# A minibinder at the surface of a DUF1795 domain-containing protein

The starting design was a 63-residue minibinder that laid three helices against its target, a DUF1795 domain-containing protein. All structures and effects on binding described here came from a predictive model, and none from a bench experiment.

Target sequence: MTTSPEAGPEANPTSSRAATGSTEFGFDVALPGTWWAIPVADPAETERAVGDIVSATIGRRDQDARLRAELRARFLYAADRARSSGAVQLHLCREVMPDVPLPATLTVYWPRIALRASDDPVEALRGVLGTITEASDAGAENLGDDDRAFPCGAAVRRRRIVTAEPGSPEEGVRTVEIDYWIATPSHRVLLLSFACGLPDLAEQLASLFDLVVTTLTWTPRA

Starting design: MLKISKEIIKVLIKFLDEFVKGEKDPEKAQKELKELFKEQYSEKELFLFNGDVLEYHFFRRGR

Folding the sequences together gives this model.
């Protein structure tokens, strides 16, 4: 695959459209570099996408068949969990710029959450965050819940460092998770959840993903 | 488990700082990263690292 330089009007765009309600919006966001999309709604499409990604990266040699099968199973498991958790899109970063790979992912959610019609959408978002129970946060270090104002609207950015539990398959792995809880024009919530396996980059990644969210635009339903 | 070298992390920090701020041409850091990644890792190894991150992220949320 020929990589495109990060130039021109629309290099490597990513978009999502909500399937709920006639007043819902879709959105477009520009991801830097090249990212693979893994559709999560149709398991057959998920299997095809995962197979293509694994083949493109590992190759098709017979001696790699076990590795391909193992990675395929791992990615299918992750896609199934994402679908079960309400994700509508899953993206895996190939590279953020030509020749700069980054072990990062983006998961997109449209939670079925209505924001109070208040004068302060950031306060409404923080109220939602305060009512959410996350048992999986036991091993997380919160780096901050930060108010943000983007061209697309008000948001709260939650940054965390998460360490894999002892005994888990990925014991000792530390990831940075940077979640953008964004108020939509229809008083709903869009959640963009970025994760990266390089926690030393947490500050730089927050700045990078702020730029990504700055590109977010809403698209009307037809 | 793939571990990215501290040398690459230092250049990644420089690259991302330059790229995000737009204060300098990041092409020098980008070329350095190209050589360091090529020297130290295969595409298979980097892909496995992405797999670990994705799997761990959803392992926690799905429980």
């Amino acid at each position: 695959m020929t990589t495109s330089p990060e130039a021109g009007p629309e290099a490597n765009p990513t978009s999502s459209r909500a399937a709920t309600g006639s007043t819902e919006f879709g959105f477009d966001v520009a991801l830097p570099g090249t990212w693979w999309a893994i559709p999560v709604a149709d398991p057959a499409e998920t299997e095809r996408a995962v197979g293509d990604i694994v083949s493109a990266t590992i190759g098709r040699r017979d001696q790699d068949a076990r590795l391909r099968a193992e990675l395929r199973a791992r990615f299918l498991y992750a896609a199934d969990r994402a679908r079960s958790s309400g994700a509508v899109q899953l993206h895996l970063c190939r590279e953020v710029m030509p020749d700069v790979p980054l072990p990062a992912t983006l998961t997109v959610y449209w939670p079925r959450i209505a924001l109070r019609a208040s004068d302060d959408p950031v306060e409404a978002l923080r109220g939602v965050l305060g009512t959410i129970t996350e048992a999986s946060d036991a091993g997380a270090e919160n780096l901050g819940d930060d108010d943000r104002a983007f061209p697309c609207g008000a948001a709260v950015r939650r940054r965390r460092i998460v360490t894999a539990e002892p005994g888990s398959p990925e014991e000792g792995v530390r990831t940075v998770e940077i979640d953008y809880w964004i108020a939509t024009p229809s008083h709903r919530v869009l959640l963009l959840s970025f994760a990266c396996g390089l926690p030393d980059l947490a500050e730089q990644l927050a700045s990078l993903f702020d730029l990504v969210v700055t590109t977010l635009t809403w698209t009307p339903r037809a | 488990m793939l571990k990215i070298s501290k040398e690459i992390i230092k250049v990644l920090i420089k690259f991302l700082d330059e790229f995000v701020k737009g204060e300098k041409d990041p092409e020098k850091a980008q070329k350095e990263l190209k050589e360091l990644f090529k020297e130290q890792y295969s595409e298979k190894e980097l892909f496995l690292f992405n797999g670990d991150v994705l799997e761990y992220h959803f392992f926690r949320r799905g429980r």

Binder helix 1 ran along target L201, Q204 and L208 and, together with helix 2, flanked the target loop from M97 to P101. Helix 3 began against hydrophobic target residues, including I58, L71 and F75, and ended in a polar region, where binder R60 and R61 met the target's acidic E177 and D179. This design served as the first lead.

## Helix 3 and the middle of helix 1

Candidate 1 carried L46→M and F47→Y, both early in helix 3. L46 had rested on target P101, and F47 among target W36, I53, V54, T57, I58, L71 and F75. Where these substitutions were made, predicted affinity was preserved, and the lead stayed unchanged. M46 still met P101, while Y47 kept only I58 as a packing partner and hydrogen-bonded to the T57 backbone. That bond may have offset the lost hydrophobic contact.

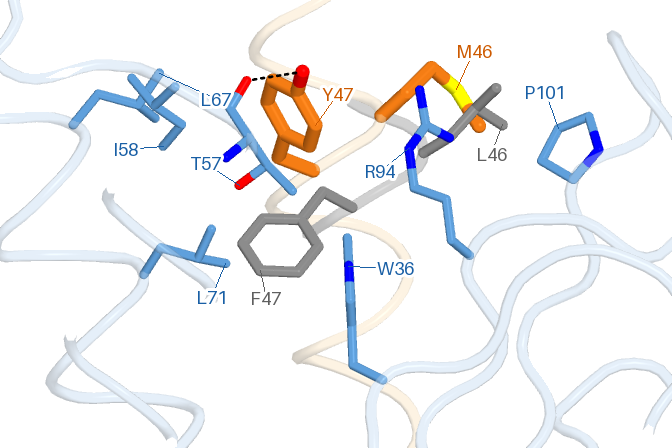
F47→Y and L46→M, with old side chains in gray, new ones in orange, and target residues including W36, T57, I58 and P101 in blue. Here and below, any dashes link polar atoms that lie close in one sampled model; the description keeps to bonds found in a majority of the models.

Candidate 2 combined L12→G in helix 1 with R61→N in helix 3. L12 had leaned on target L201, and R61 had formed salt bridges with target E177 and D179. Predicted affinity was logged as greatly worsened, and the pair was dropped. G12 hardly reached L201, and N61 only grazed target R81. Lost packing, glycine's tendency to loosen helices and the missing salt bridges could each have contributed.

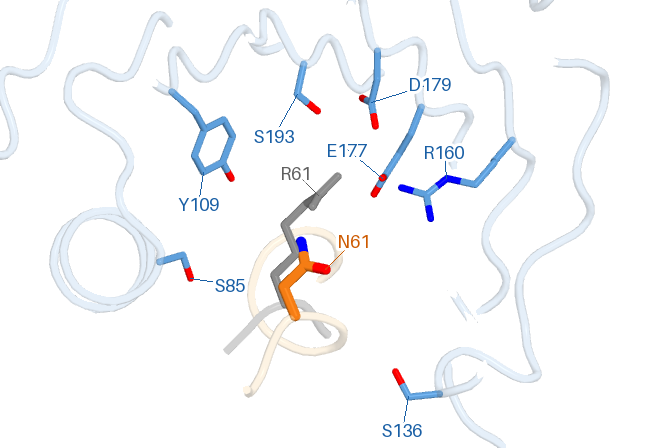
R61→N with target R160, E177, D179 and S193.

Candidate 3 introduced L12→Y and F47→L, replacing the leucine on target L201 and the ring in the target's W36 and F75 pocket. Once these were made, the binder was expected to grip the target more tightly than the current lead did, and both were carried forward. Y12 kept L201, added target V100, P101 and L102, and hydrogen-bonded to the P101 backbone. The smaller L47 retained target W36, T57 and F75. Tyrosine's reach across two target loops offered a plausible explanation, although neither substitution was tested alone.

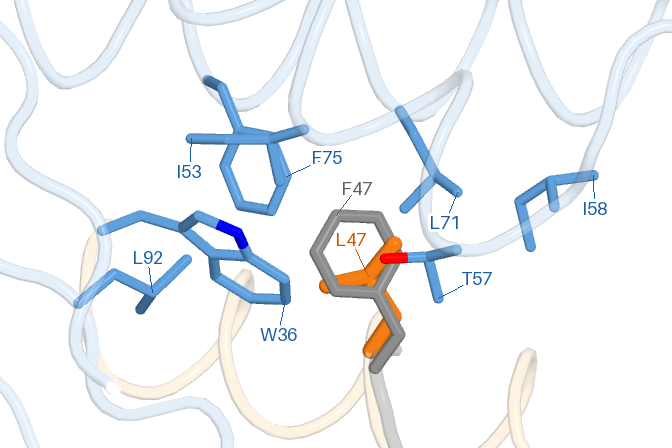
F47→L with target W36, T57, I58 and F75.

## Around the target's M97 to P101 loop

Candidate 4 paired F15→Y in helix 1 with F37→A in helix 2. F15 had covered target V96, M97 and V100, and F37 had lain against target P101. The variant was annotated as affinity-lowering in the prediction and set aside. Y15 merely brushed M97, and A37 made no lasting contact. Both changes reduced nonpolar contact with this loop, so either could have caused the decline.

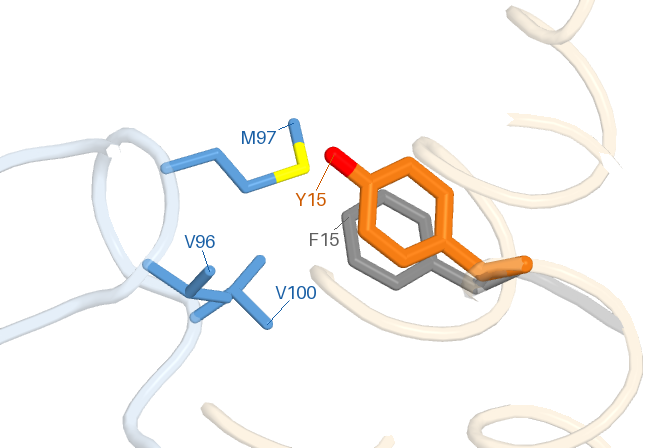
F15→Y with target V96, M97 and V100.

Candidate 5 carried F19→L in helix 1 and R63→V at the binder's C-terminus. F19 had touched target P32, M97 and L208, whereas R63 had no consistent partner. Per the model, the pair probably left recognition of the target intact, and the current lead was retained. L19 kept only M97, and V63 skimmed target S85. The ring's additional reach at position 19 appeared dispensable.

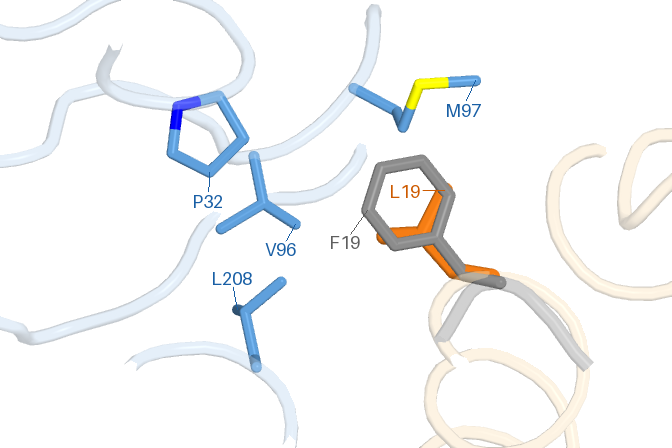
F19→L with target P32, V96, M97 and L208.

Candidate 6 combined Y12→N with K44→L near the start of helix 3. Y12 had bridged the target's V100 to L102 stretch and L201, and K44 had rested against target L67. Where these substitutions were made, computed affinity fell steeply, and neither was kept. The model could not place the binder reliably, so no new contacts could be read. Asparagine was plausibly too short and polar to replace the tyrosine, though K44→L may have shared responsibility.

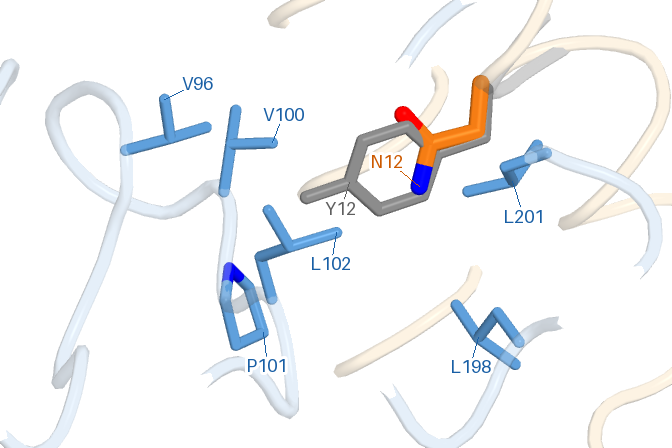
Y12→N with target V100, P101, L102 and L201.

## The ends of helix 3 and the contacts at target P101

Candidate 7 placed E43→I and F58→M toward opposite ends of helix 3. E43 had only grazed target T57, and F58 had sat against target R81 and A82. Predicted affinity was logged as improved, and this candidate became the current lead. M58 kept both partners and also reached target A78 and T107, while I43 remained at the edge of T57. Nearby, binder H57 moved its hydrogen bond from target E177 to S193. Flexible methionine may have fitted this recess better than a rigid ring, but its effect was not separated from that of removing the glutamate.

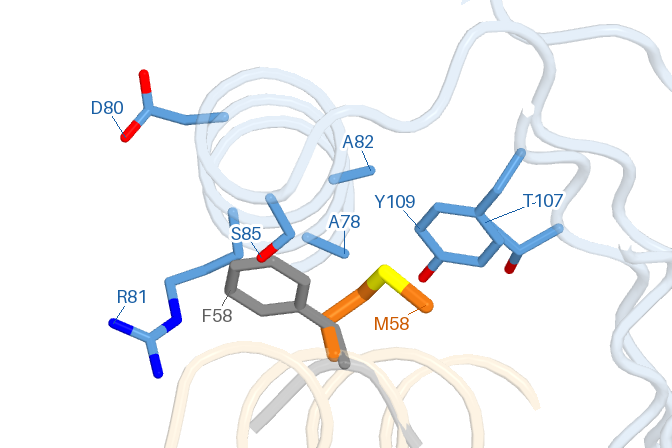
F58→M with target A78, R81, A82 and T107.

Candidate 8 carried F37→K and L47→F. F37 had covered target P101, and L47 had nestled among target W36, T57, I58, L71 and F75. Once these were made, the binder was predicted to grip far more loosely than the current lead, which stayed in place. K37 still touched P101, while F47 met target W36, T57 and R94 but no longer I58, L71 or F75. A charge against the nonpolar proline may have been costly. Phenylalanine had filled the position 47 pocket in the starting design, so its size alone seemed an incomplete explanation.

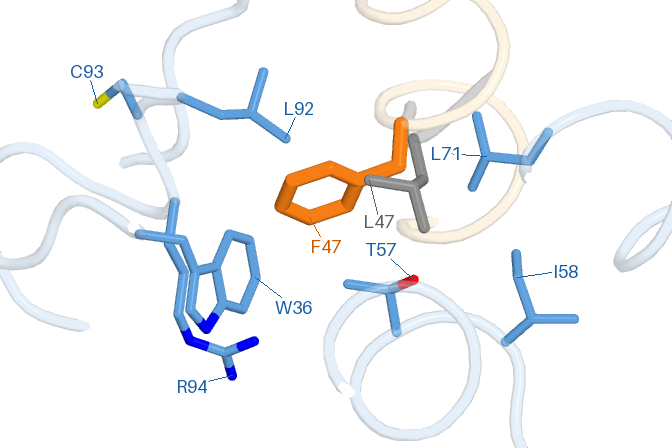
L47→F with target W36, T57, I58, L71 and R94.

Candidate 9 joined Y12→N to R61→S. Y12 had contacted target V100, P101, L102, L198 and L201. R61 had touched target Y109, formed a salt bridge with D179 and hydrogen-bonded to S193. The modelled variant was annotated as strongly affinity-lowering and discarded. No trustworthy arrangement of the complex emerged. Sharing Y12→N with candidate 6 made the loss of tyrosine the common suspect, although the loss of arginine could also have mattered.

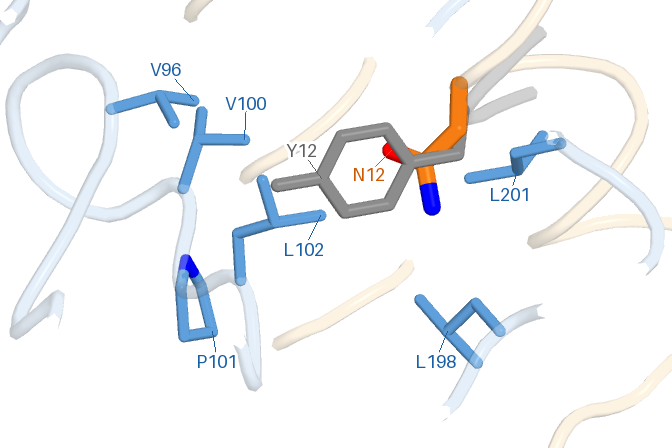
Y12→N with target V100, P101, L102, L198 and L201.

## The middle and far end of helix 3

Candidate 10 introduced G51→L and F59→N, both in helix 3. G51 had scarcely reached target R74 and F75, and F59 had hydrogen-bonded to target R81 through its backbone. Per the model, the pair probably enhanced recognition of the target, and both substitutions entered the current lead. L51 settled against R74 and F75, and N59 hydrogen-bonded to target E170. Leucine likely filled a gap and steadied the helix, while asparagine suited its polar surroundings. Their separate contributions remained unknown.

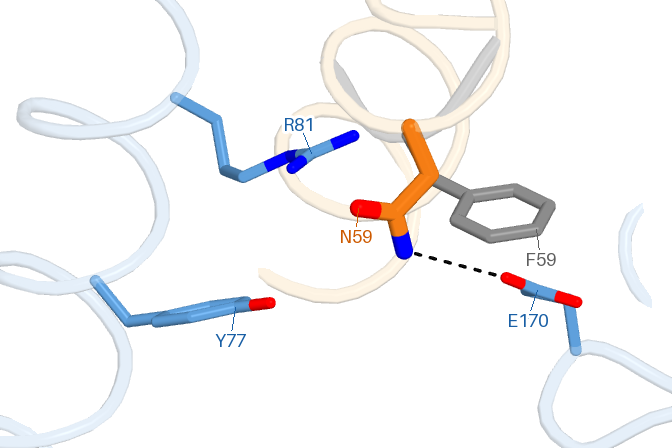
F59→N with target Y77, R81 and E170.

Candidate 11 combined F37→I in helix 2 with Y56→F in helix 3. F37 had lain on target P101. Y56 had contacted target V162, A164, E170 and V173 and hydrogen-bonded to the A164 backbone. Where these substitutions were made, modelled affinity held steady, and the current lead was unchanged. I37 kept P101, while F56 lost the hydrogen bond but retained the packing and added target T175. Substantial hydrophobic side chains seemed sufficient at both sites.

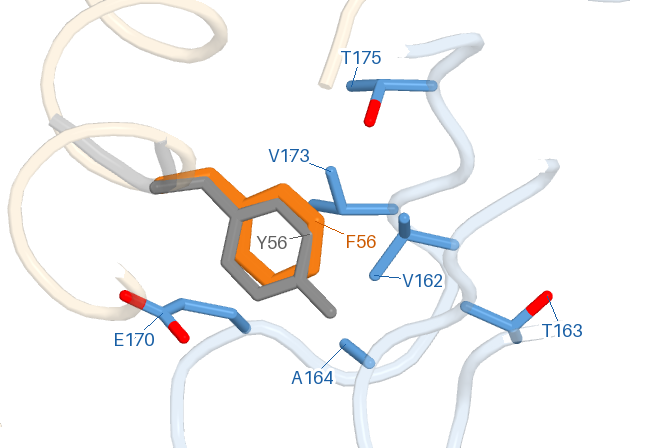
Y56→F with target V162, A164, E170, V173 and T175.

Candidate 12 carried L51→P and Y56→G. L51 had rested on target R74 and F75, and Y56 between target V162, A164, E170 and V173. Computed affinity was logged as worsened, and the pair was dropped. P51 kept both of leucine's partners, but G56 only brushed E170. Losing the ring was a likely cause, and proline and glycine could both have destabilized the helix.

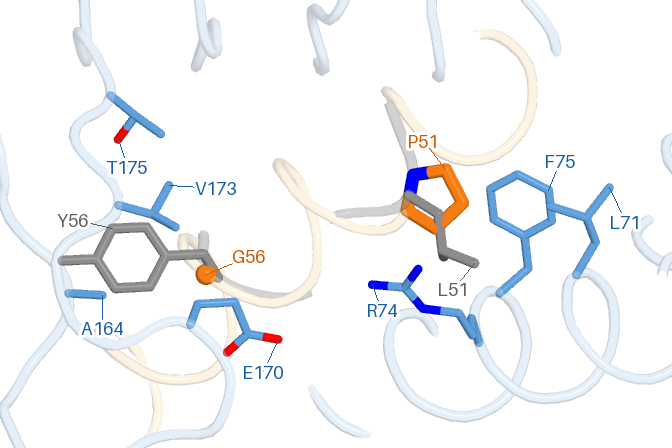
L51→P and Y56→G with target R74, F75, A164, E170 and V173.

Candidate 13 paired L51→V with R61→K. L51 had met target R74 and F75, and R61 had bonded to target D179 and S193 while lying near the like-charged target R160. Once these were made, the binder was expected to grip about as tightly as the current lead, which was retained. V51 held the same partners, and K61 kept the D179 salt bridge without the S193 hydrogen bond. This suggested that positive charge mattered more here than arginine's particular shape.

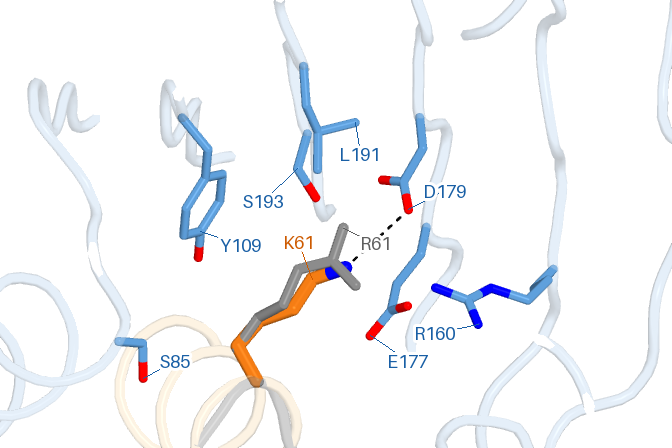
R61→K with target R160, E177, D179 and S193.

Candidate 14 combined E27→K in helix 2 with Y56→F. E27 had no regular contact with the target, while Y56 had lain by target V162 and V173, bonded to the A164 backbone. The variant was annotated as affinity-preserving in the prediction and was not adopted. K27 stayed clear of the interface, and F56 again traded the hydrogen bond for contact with target T175. This was the clearest sign that the hydroxyl at position 56 was optional.

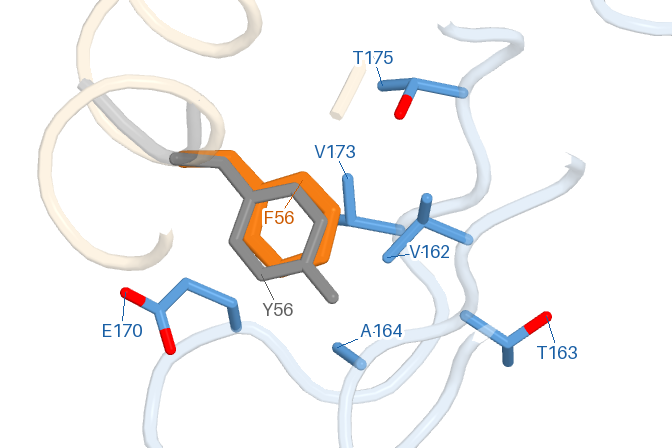
Y56→F with target V162, T163, A164, V173 and T175.

Candidate 15 carried Y56→F and N59→F. The old residues had hydrogen-bonded to the target's A164 backbone and E170, respectively. Per the model, the pair probably left recognition intact, and the current lead stood. F56 sat as in earlier candidates, and F59 lay against E170. Packing may have compensated for the lost bonds. Tolerance of phenylalanine at position 59 also hinted that G51→L had mattered more in candidate 10, without establishing it.

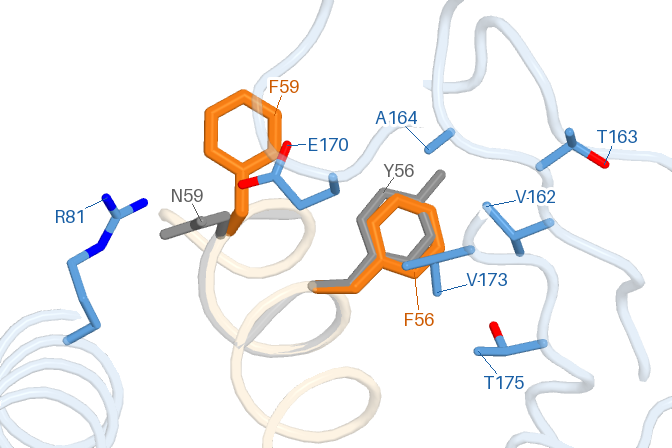
Y56→F and N59→F with target R81, V162, A164, E170 and V173.

## The whole interface

Candidate 10 was the best design overall, with a confidently modelled interface and predicted binding far better than that of the start. It carried L12→Y, E43→I, F47→L, G51→L, F58→M and F59→N.

Final design: MLKISKEIIKVYIKFLDEFVKGEKDPEKAQKELKELFKEQYSIKELLLFNLDVLEYHMNRRGR

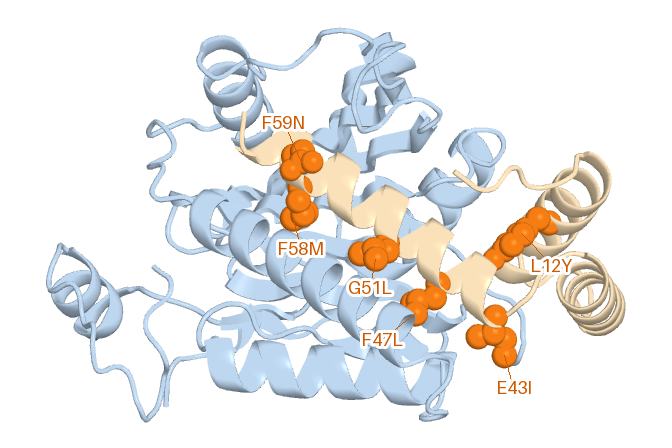
The final complex, with the target in pale blue, the binder in pale orange and side chains that differ from the start as orange spheres.

The predictions favored a binder that held the target's M97 to L102 loop with large, mostly nonpolar side chains. These were tyrosine at binder position 12, which also bonded to the loop's backbone, phenylalanine at 15, and phenylalanine or isoleucine at 37. Along helix 3, they favored leucine at 47 near target I58 and F75, leucine or valine at 51, an aromatic ring at 56 and methionine at 58. Arginine or lysine at 61 suited target D179, while binder positions 19, 27, 46, 59 and 63 tolerated the alternatives tried.

Because substitutions came in pairs, the warnings for individual positions remained inferences. The predictions disfavored designs with glycine or asparagine at 12, alanine or lysine at 37, a short neutral residue at 61, or proline at 51 together with glycine at 56. Tyrosine at 15 and a return to phenylalanine at 47 also warranted caution, though each was tried only alongside a change at 37.